# Side-chain swaps in a nanobody against dihydrodiol dehydrogenase

The starting design is a 126-residue nanobody (VHH), modelled against the strands and neighbouring loops of a dihydrodiol dehydrogenase from Actinomycetes. The target sequence may represent just one domain of that protein.

Target: MTIIHNEGQDPIIQIANEFTVIQVSYTSTGQRERLLVSSPRLGFQTLLDPLQLESLTWQPPEMYSKLLDTPYGPGTELNARPLSALLGKD

Starting design: EVQLLESGGGLVQAGDSLRLSCAASGRTSDLLSMGWFRQAPGKEREFVAAIALIEGNTYYADSVKGRFTISRDNAKNTVYLQMNSLKPEDTAIYYCAASLPAVGHRIYDEDSFEYWGQGTQVTVSS

A model of the two together, with the target as the first chain:
Amino acid sequence: MTIIHNEGQDPIIQIANEFTVIQVSYTSTGQRERLLVSSPRLGFQTLLDPLQLESLTWQPPEMYSKLLDTPYGPGTELNARPLSALLGKD
Amino acid sequence: EVQLLESGGGLVQAGDSLRLSCAASGRTSDLLSMGWFRQAPGKEREFVAAIALIEGNTYYADSVKGRFTISRDNAKNTVYLQMNSLKPEDTAIYYCAASLPAVGHRIYDEDSFEYWGQGTQVTVSS
């Protein structure tokens, strides 16, 4: 686990394994609190509110296995470009 | 509720540099990403570069990697595109875009962006 500290900003929690890196940070819009969950490798971001996060706590492990059956994210086509070519990161 | 204003376009020669700016105004506290897309005459609009405003991660199309650099100011209301070693094929209208991700936001995908500027012309002569 890595905690990224930027001046004037909430910390970013980073978790990684040999396959990917995930960043999680706190956000709020007005009084609506969300977690920002990002995949720097894929360039994907999503905001999860407390109800969405709560739903993860009662999911069976098989649900997560089914999500991982999609090699490039949720069933949306990448327009015939390799993921590495789209991201352009080092 | 967000308005984007591009500036810095112009006519230059191959090998020159330009810096584009995009200033966001309005309800900007909800923005999670900002980026640049471009459209050459007769072509589809294509991704150029983007920055995740909170995390600071940057993303580039392969055609501009190593030549273009996206950055942001401290207030995260303005993003910059430094364009070095310009080529005639970089000629296009450059659009600033900004978004609050709804579901599965893809920072390089134009359909993920809700707000767009009017565009600024960049012309690179050989």

All structures and binding changes here are computed, not measured in a laboratory. Numbering runs sequentially along each chain rather than following an antibody scheme. Target residues are labelled as such; all others belong to the binder.

All three binding loops take part. In CDR1, Asp30 hydrogen-bonds to target Thr29, and Leu32 rests against target Leu36 and Leu47. In CDR2, Ile54 and Glu55 also meet target Leu36. Hydrogen bonds join Glu55 to target Ser38 and Gln45, Asn57 to target Gln23, and Tyr59 to the backbone of target Pro40. In CDR3, His105 and Ile107 pair backbone to backbone with target Gln45 and Gly43, while Arg106 lies against target Phe44. Framework Lys76 bonds to target Gln9.

Each trial applies its swaps to the parent, the best design so far.

## Trial 1: S33A+E55V+N57Y+Y108A

Evaluated against the parent, S33A+E55V+N57Y+Y108A hurts predicted binding. Valine cannot make Glu55's hydrogen bonds to target Ser38 and Gln45, and tyrosine is much larger than Asn57. Either may matter more than trimming Ser33 and Tyr108, which only graze the target, but the variant has no reliable pose to confirm this.

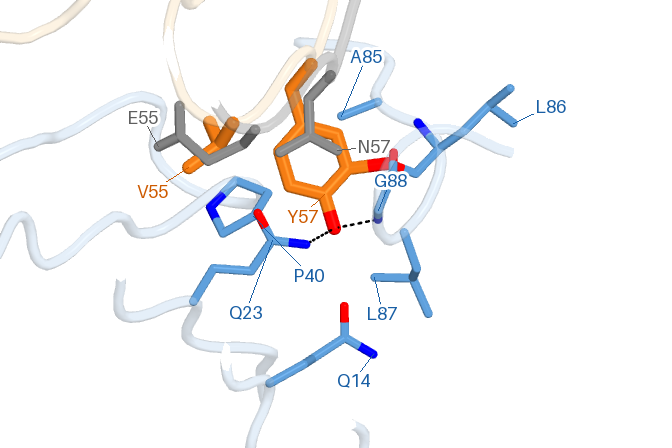
E55V and N57Y are shown with target Gln14, Gln23 and Pro40, with old side chains gray, new ones orange and target residues blue. Dashes in these pictures mark polar contacts in a single prediction; a bond that most other predictions lack is treated as absent in the text.

## Trial 2: A52N+R106E

The A52N+R106E variant is predicted to bind far worse. Ala52 sits at the edge of target Gln45, and Arg106 lies against target Phe44. Asparagine may crowd the first site, and a carboxylate may suit the aromatic ring poorly, although the new contacts are uncertain.

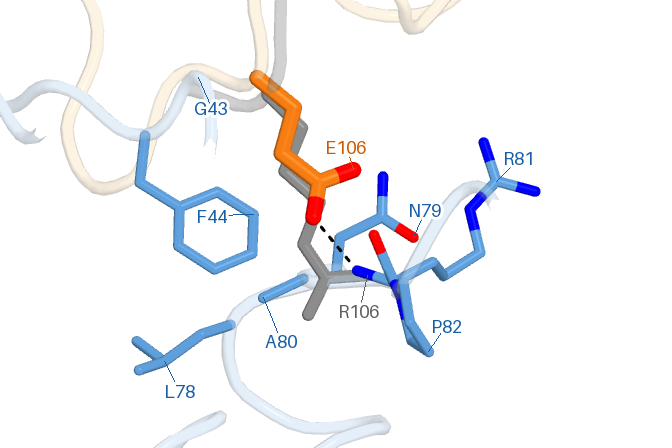
R106E is shown with target Gly43 and Phe44.

## Trial 3: Y59P+L100F

Under Y59P+L100F, modelled binding is far worse. Proline removes the ring that meets target Gly43 and restricts the binder's backbone. Leu100 has no steady target contact, though phenylalanine could alter its loop. Without a dependable pose, these possibilities remain open.

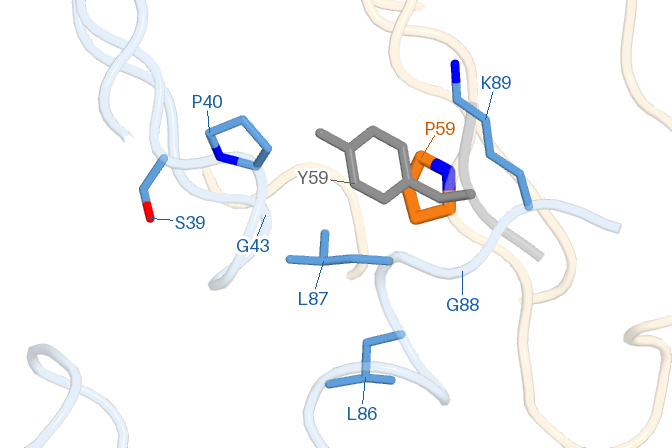
Y59P is shown with target Ser39, Pro40 and Gly43.

## Trial 4: L32I+N57D

For L32I+N57D, the direction of predicted binding is downward. Isoleucine moves the branch point of the side chain touching target Leu36 and Leu47, and aspartate replaces the amide bonded to target Gln23 with a charged acceptor. Shape or bonding may suffer, but the variant cannot be placed with confidence.

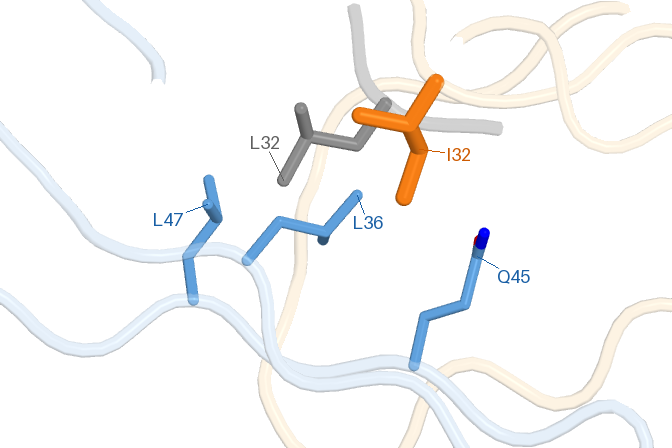
L32I is shown with target Leu36, Gln45 and Leu47.

## Trial 5: I54F+E55D

Next to the parent, I54F+E55D is expected to bind far worse. Phenylalanine adds bulk where Ile54 meets target Leu36. Aspartate keeps Glu55's charge but is one carbon shorter, so it may fall short of target Ser38 and Gln45. No trustworthy pose emerges to test this.

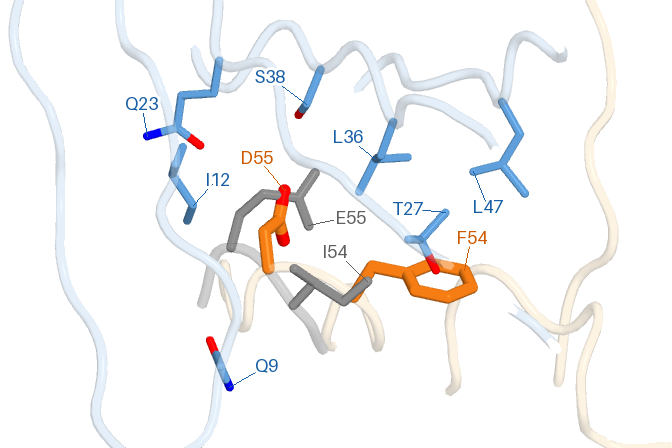
I54F and E55D are shown with target Gln9, Leu36 and Ser38.

## Trial 6: N57F+R106E

After N57F+R106E, the binder shows a large loss in predicted affinity. Phenylalanine cannot reproduce Asn57's hydrogen bond to target Gln23, and glutamate again replaces the arginine beside target Phe44. The new geometry is unresolved, and either swap could be responsible.

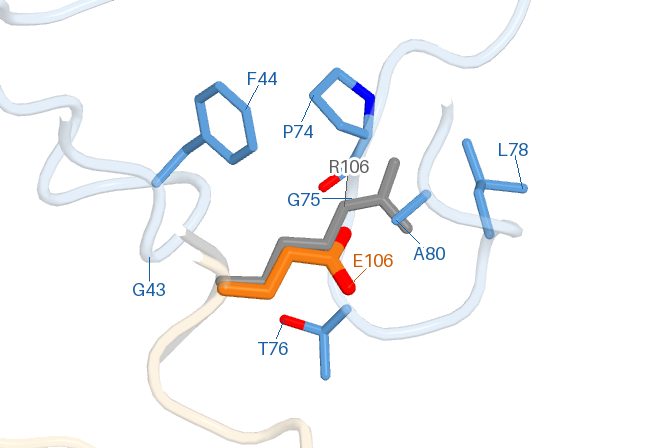
R106E is shown with target Gly43, Phe44 and Pro74.

## Trial 7: S33N+G56R

Evaluated against the parent, S33N+G56R helps predicted binding. Ser33 only brushes target Gln45, whereas the longer Asn33 hydrogen-bonds to it. Gly56 has no steady contact, whereas Arg56 lies against target Asn6 and bonds to target Gln9. Longer polar side chains plausibly suit these amides, though neither swap is tested alone.

Elsewhere, Arg106 gains a bond to the backbone of target Leu42, while Lys76 loses its bond to target Gln9 and His105 its backbone pairing with target Gln45. Both swaps are carried forward in the new parent.

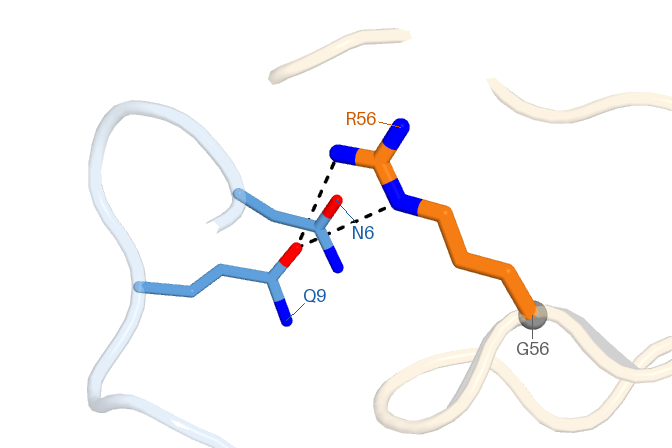
G56R is shown with target Asn6 and Gln9.

## Trial 8: L32V+R106S

The L32V+R106S variant is predicted to bind far worse. The shorter Val32 leaves target Leu36 and only skims target Gln45. Ser106 still touches target Phe44 but gives up target Leu42 and Gly43. His105 regains its backbone pairing, yet Asp30 loses target Thr29 and Tyr59 loses its bond to target Pro40. The smaller side chains may loosen several loops at once.

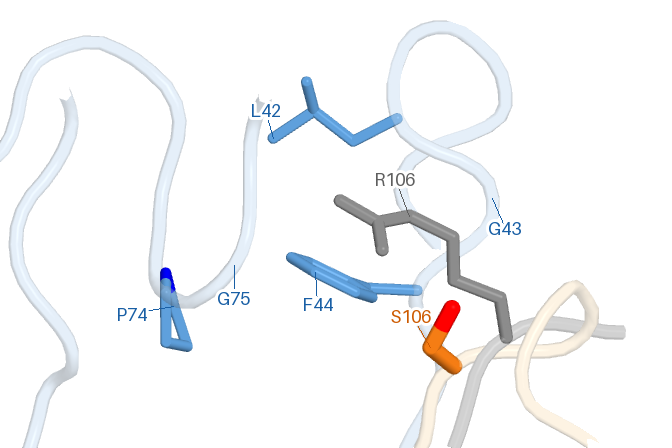
R106S is shown with target Leu42, Gly43 and Phe44.

## Trial 9: N33K+R56N+Y59L+Y108R

Under N33K+R56N+Y59L+Y108R, computed binding is far worse. In the parent, these positions hydrogen-bond to target Gln45, target Gln9 and the backbones of target Pro40 and Leu42, respectively. Changing their reach and chemistry together probably disrupts that network, though the resulting arrangement is unclear.

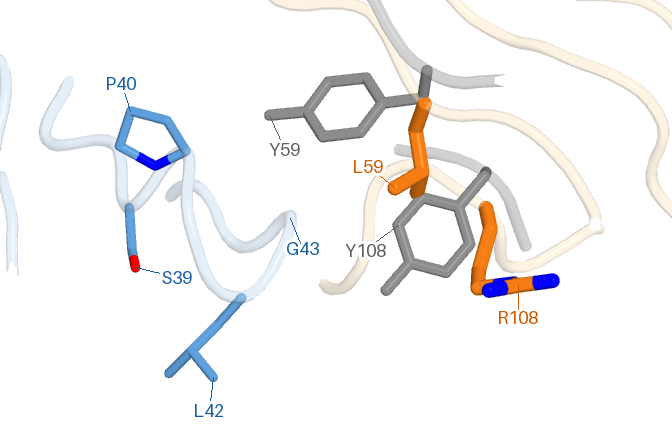
Y59L and Y108R are shown with target Pro40, Leu42 and Gly43.

## Trial 10: E55L+R56G

For E55L+R56G, predicted binding moves downward. Leu55 finds hydrophobic contact with target Ile12 and Leu36 but forfeits glutamate's bonds to target Ser38 and Gln45. Gly56 gives up target Asn6 and Gln9. Ile54 also loses its backbone bond to target Gln9, and Arg106 its contacts with target Leu42 and Gly43. The new packing apparently fails to repay these losses.

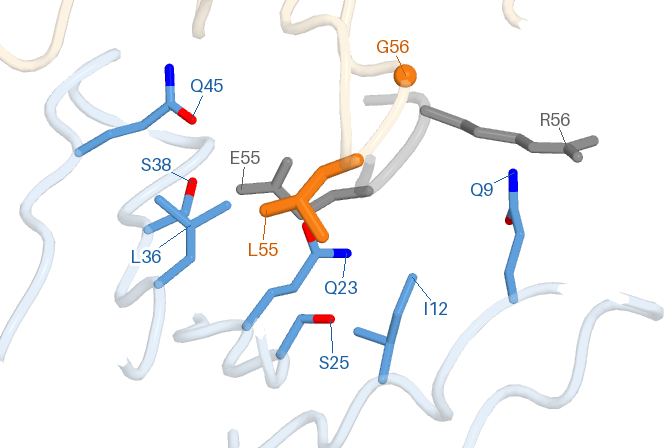
E55L and R56G are shown with target Gln9, Ile12, Leu36 and Ser38.

## Trial 11: N33D+E55L+R56G+H105Y

Next to the parent, N33D+E55L+R56G+H105Y is expected to bind far worse. It repeats the previous swaps, puts a charge where Asn33 bonds to target Gln45, and enlarges the lightly engaged His105. The additions seem to deepen the loss, but no reliable pose shows how.

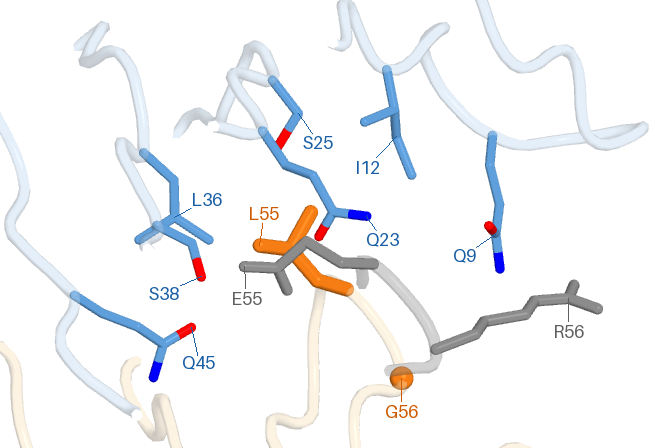
E55L and R56G are shown with target Gln9, Ser38 and Gln45.

## Trial 12: L32E+E55Y+N57D+Y108I

After L32E+E55Y+N57D+Y108I, predicted affinity falls steeply, and the binder's placement is uncertain. Glutamate brings charge to where Leu32 meets target Leu36, probably a poor match. The other swaps alter residues bonded to target Ser38, Gln45, Gln23 and Leu42.

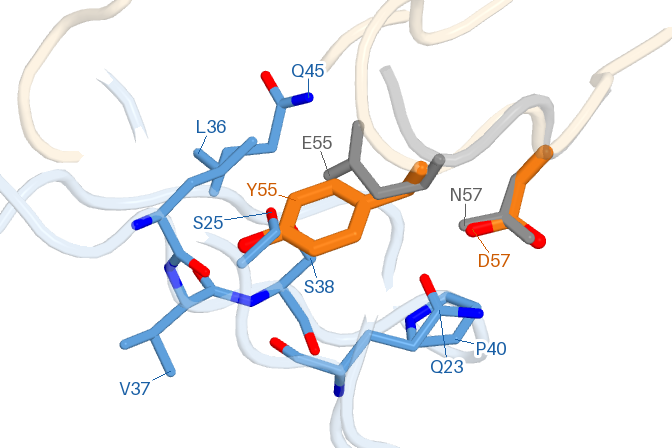
E55Y and N57D, laid onto the parent's pose, are shown with target Gln23, Ser38 and Gln45.

## Trial 13: A52T+I107G

Evaluated against the parent, A52T+I107G greatly hurts predicted binding. Ile107 both touches target Gly43 and pairs with its backbone. Glycine could still make that bond, but its flexibility may unsettle the loop, while Thr52 may crowd target Gln45. The model is too uncertain to confirm either idea.

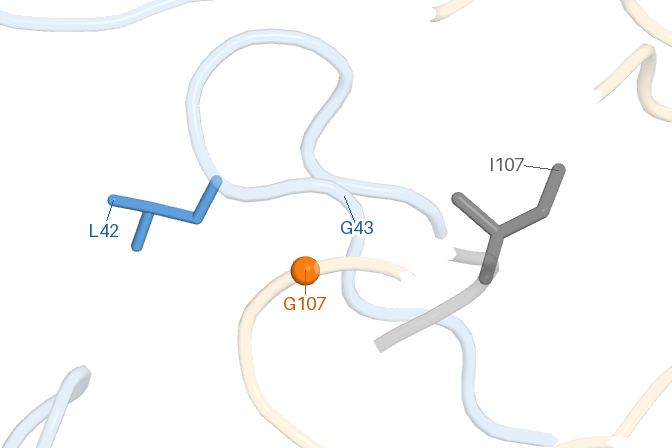
I107G, laid onto the parent's pose, is shown with target Leu42 and Gly43.

## Trial 14: A52V+E55Y+P101V+R106K

The A52V+E55Y+P101V+R106K variant is predicted to bind far worse and has no well-defined pose. Valine and tyrosine add bulk at positions 52 and 55, possibly disturbing the bonds around target Gln45. The swaps at Pro101, which touches target Leu47, and at Arg106, beside target Phe44, may also contribute.

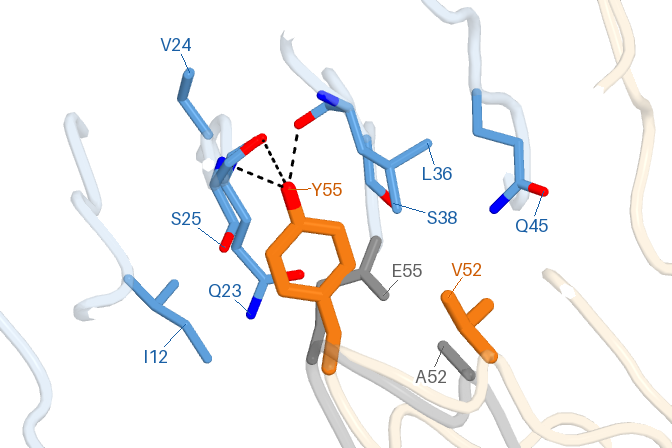
E55Y and A52V are shown with target Leu36, Ser38 and Gln45.

## Trial 15: I54M+E55S+R56Y+N57I

Under I54M+E55S+R56Y+N57I, modelled binding is far worse. This stretch of CDR2 bonds to target Gln9, Gln23, Ser38 and Gln45 in the parent. Serine has less reach than glutamate, tyrosine lacks arginine's charge, and isoleucine has no polar group. Much of the network is probably lost, though the new contacts cannot be assigned.

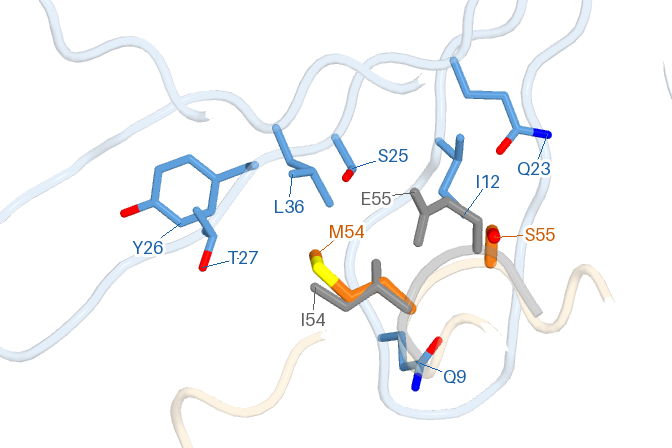
I54M and E55S are shown with target Gln9, Gln23 and Leu36.

## Trial 16: N57P+G104Y

For N57P+G104Y, the direction of predicted binding is sharply downward. Proline removes the amide bonded to target Gln23. Gly104 passes close to target Phe44 and Gln45, where tyrosine may not fit. Both explanations are tentative, since no convincing pose is found.

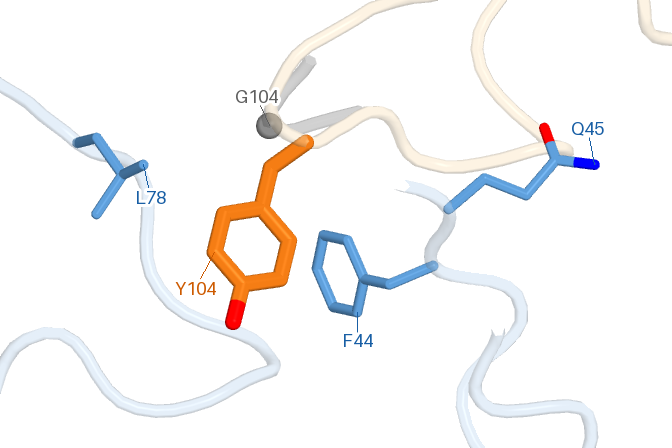
G104Y, laid onto the parent's pose, is shown with target Phe44, Gln45 and Leu78.

## Trial 17: I54F+E55T+N57D+I107L

Next to the parent, I54F+E55T+N57D+I107L is expected to bind far worse. Threonine probably cannot span Glu55's bonds to target Ser38 and Gln45, and aspartate changes the partner of target Gln23. The isoleucine swaps reshape side chains that meet target Leu36 and Gly43. With the pose in doubt, no single cause stands out.

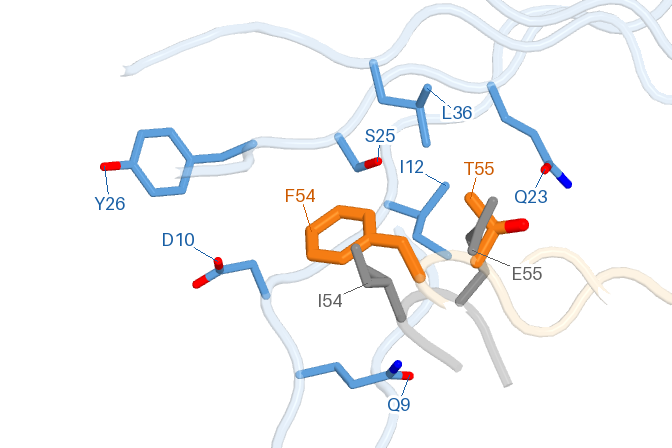
I54F and E55T are shown with target Gln9, Ile12 and Leu36.

## Trial 18: P101K+A102G+V103Q+R106N

After P101K+A102G+V103Q+R106N, the binder shows a gain in predicted affinity. Lys101 keeps proline's contact with target Leu47 and adds hydrogen bonds to target Thr27 and the backbone of target Ser28, as suits a long hydrocarbon stem with a polar tip. Gln103 bonds to target Gln52, where valine has no steady contact. Gly102, like the alanine it replaces, only grazes the target.

Asn106 stays against target Phe44 but releases target Leu42 and Gly43. His105 recovers its backbone pairing with target Gln45, which Leu32 now also touches. Tyr59 trades its bond to target Pro40 for packing, and Glu55 loses contact with target Gln23. CDR3's wider polar reach plausibly explains the gain, but no swap is isolated. All four pass into the new parent.

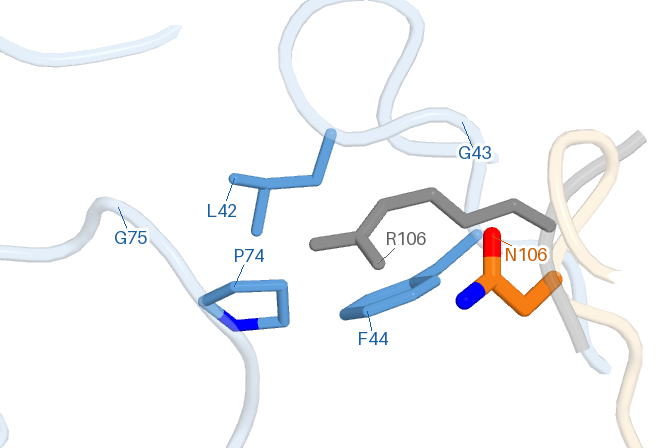
R106N is shown with target Leu42, Gly43 and Phe44.

## Trial 19: N33D+N57F

Evaluated against the parent, N33D+N57F greatly hurts predicted binding. Asp33 retains the hydrogen bond to target Gln45, while Phe57 exchanges the bond to target Gln23 for contact with target Pro40 and Leu86. The lost bond, the added charge or both may outweigh that packing.

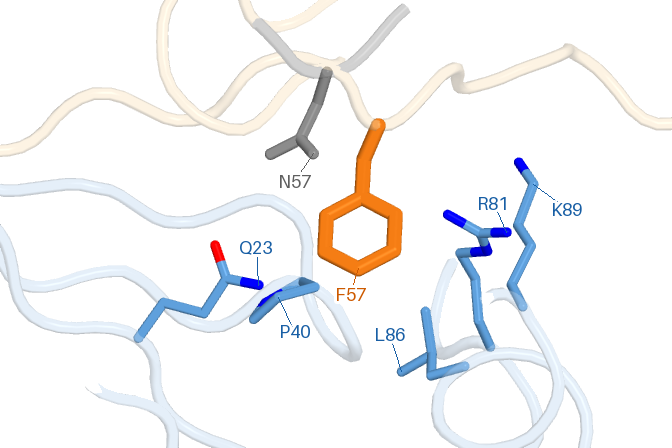
N57F is shown with target Gln23, Pro40 and Leu86.

## The design with S33N+G56R+P101K+A102G+V103Q+R106N

The best design overall comes from trial 18 and includes the swaps of trial 7. It is predicted to bind far better than the starting design, with moderate confidence in its modelled interface.

Final design: EVQLLESGGGLVQAGDSLRLSCAASGRTSDLLNMGWFRQAPGKEREFVAAIALIERNTYYADSVKGRFTISRDNAKNTVYLQMNSLKPEDTAIYYCAASLKGQGHNIYDEDSFEYWGQGTQVTVSS

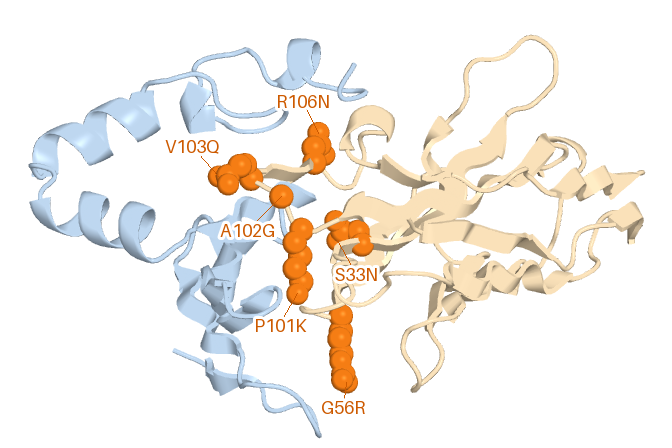
The whole complex is shown with the target pale blue, the binder pale orange and side chains that differ from the start as orange spheres.

## What this target wants from a binder

The predictions favor polar side chains with enough reach to hydrogen-bond around a small hydrophobic patch. Asn33 and Glu55 share target Gln45, Glu55 also holds target Ser38, Arg56 reaches target Gln9, and Asn57 meets target Gln23. Aliphatic Leu32 and Ile54 cover target Leu36, and aromatic Tyr59 lies over target Pro40 and Gly43.

In CDR3, they favor long polar residues at 101 and 103, reaching target Thr27, Ser28 and Gln52, with His105 and Ile107 paired to the target backbone. Position 106 touches target Phe44 and need not be positively charged, at least alongside the other CDR3 swaps.

The predictions disfavor variants that replace Glu55 or Asn57, change Leu32 or Ile54, enlarge Ala52, or put an acidic residue at 33 or 106. Because the swaps come in groups, these are cautions about combinations rather than rules for single residues. Overall, the modelled interface does best when the central CDR2 contacts are preserved and new hydrogen bonds are added from lightly engaged positions.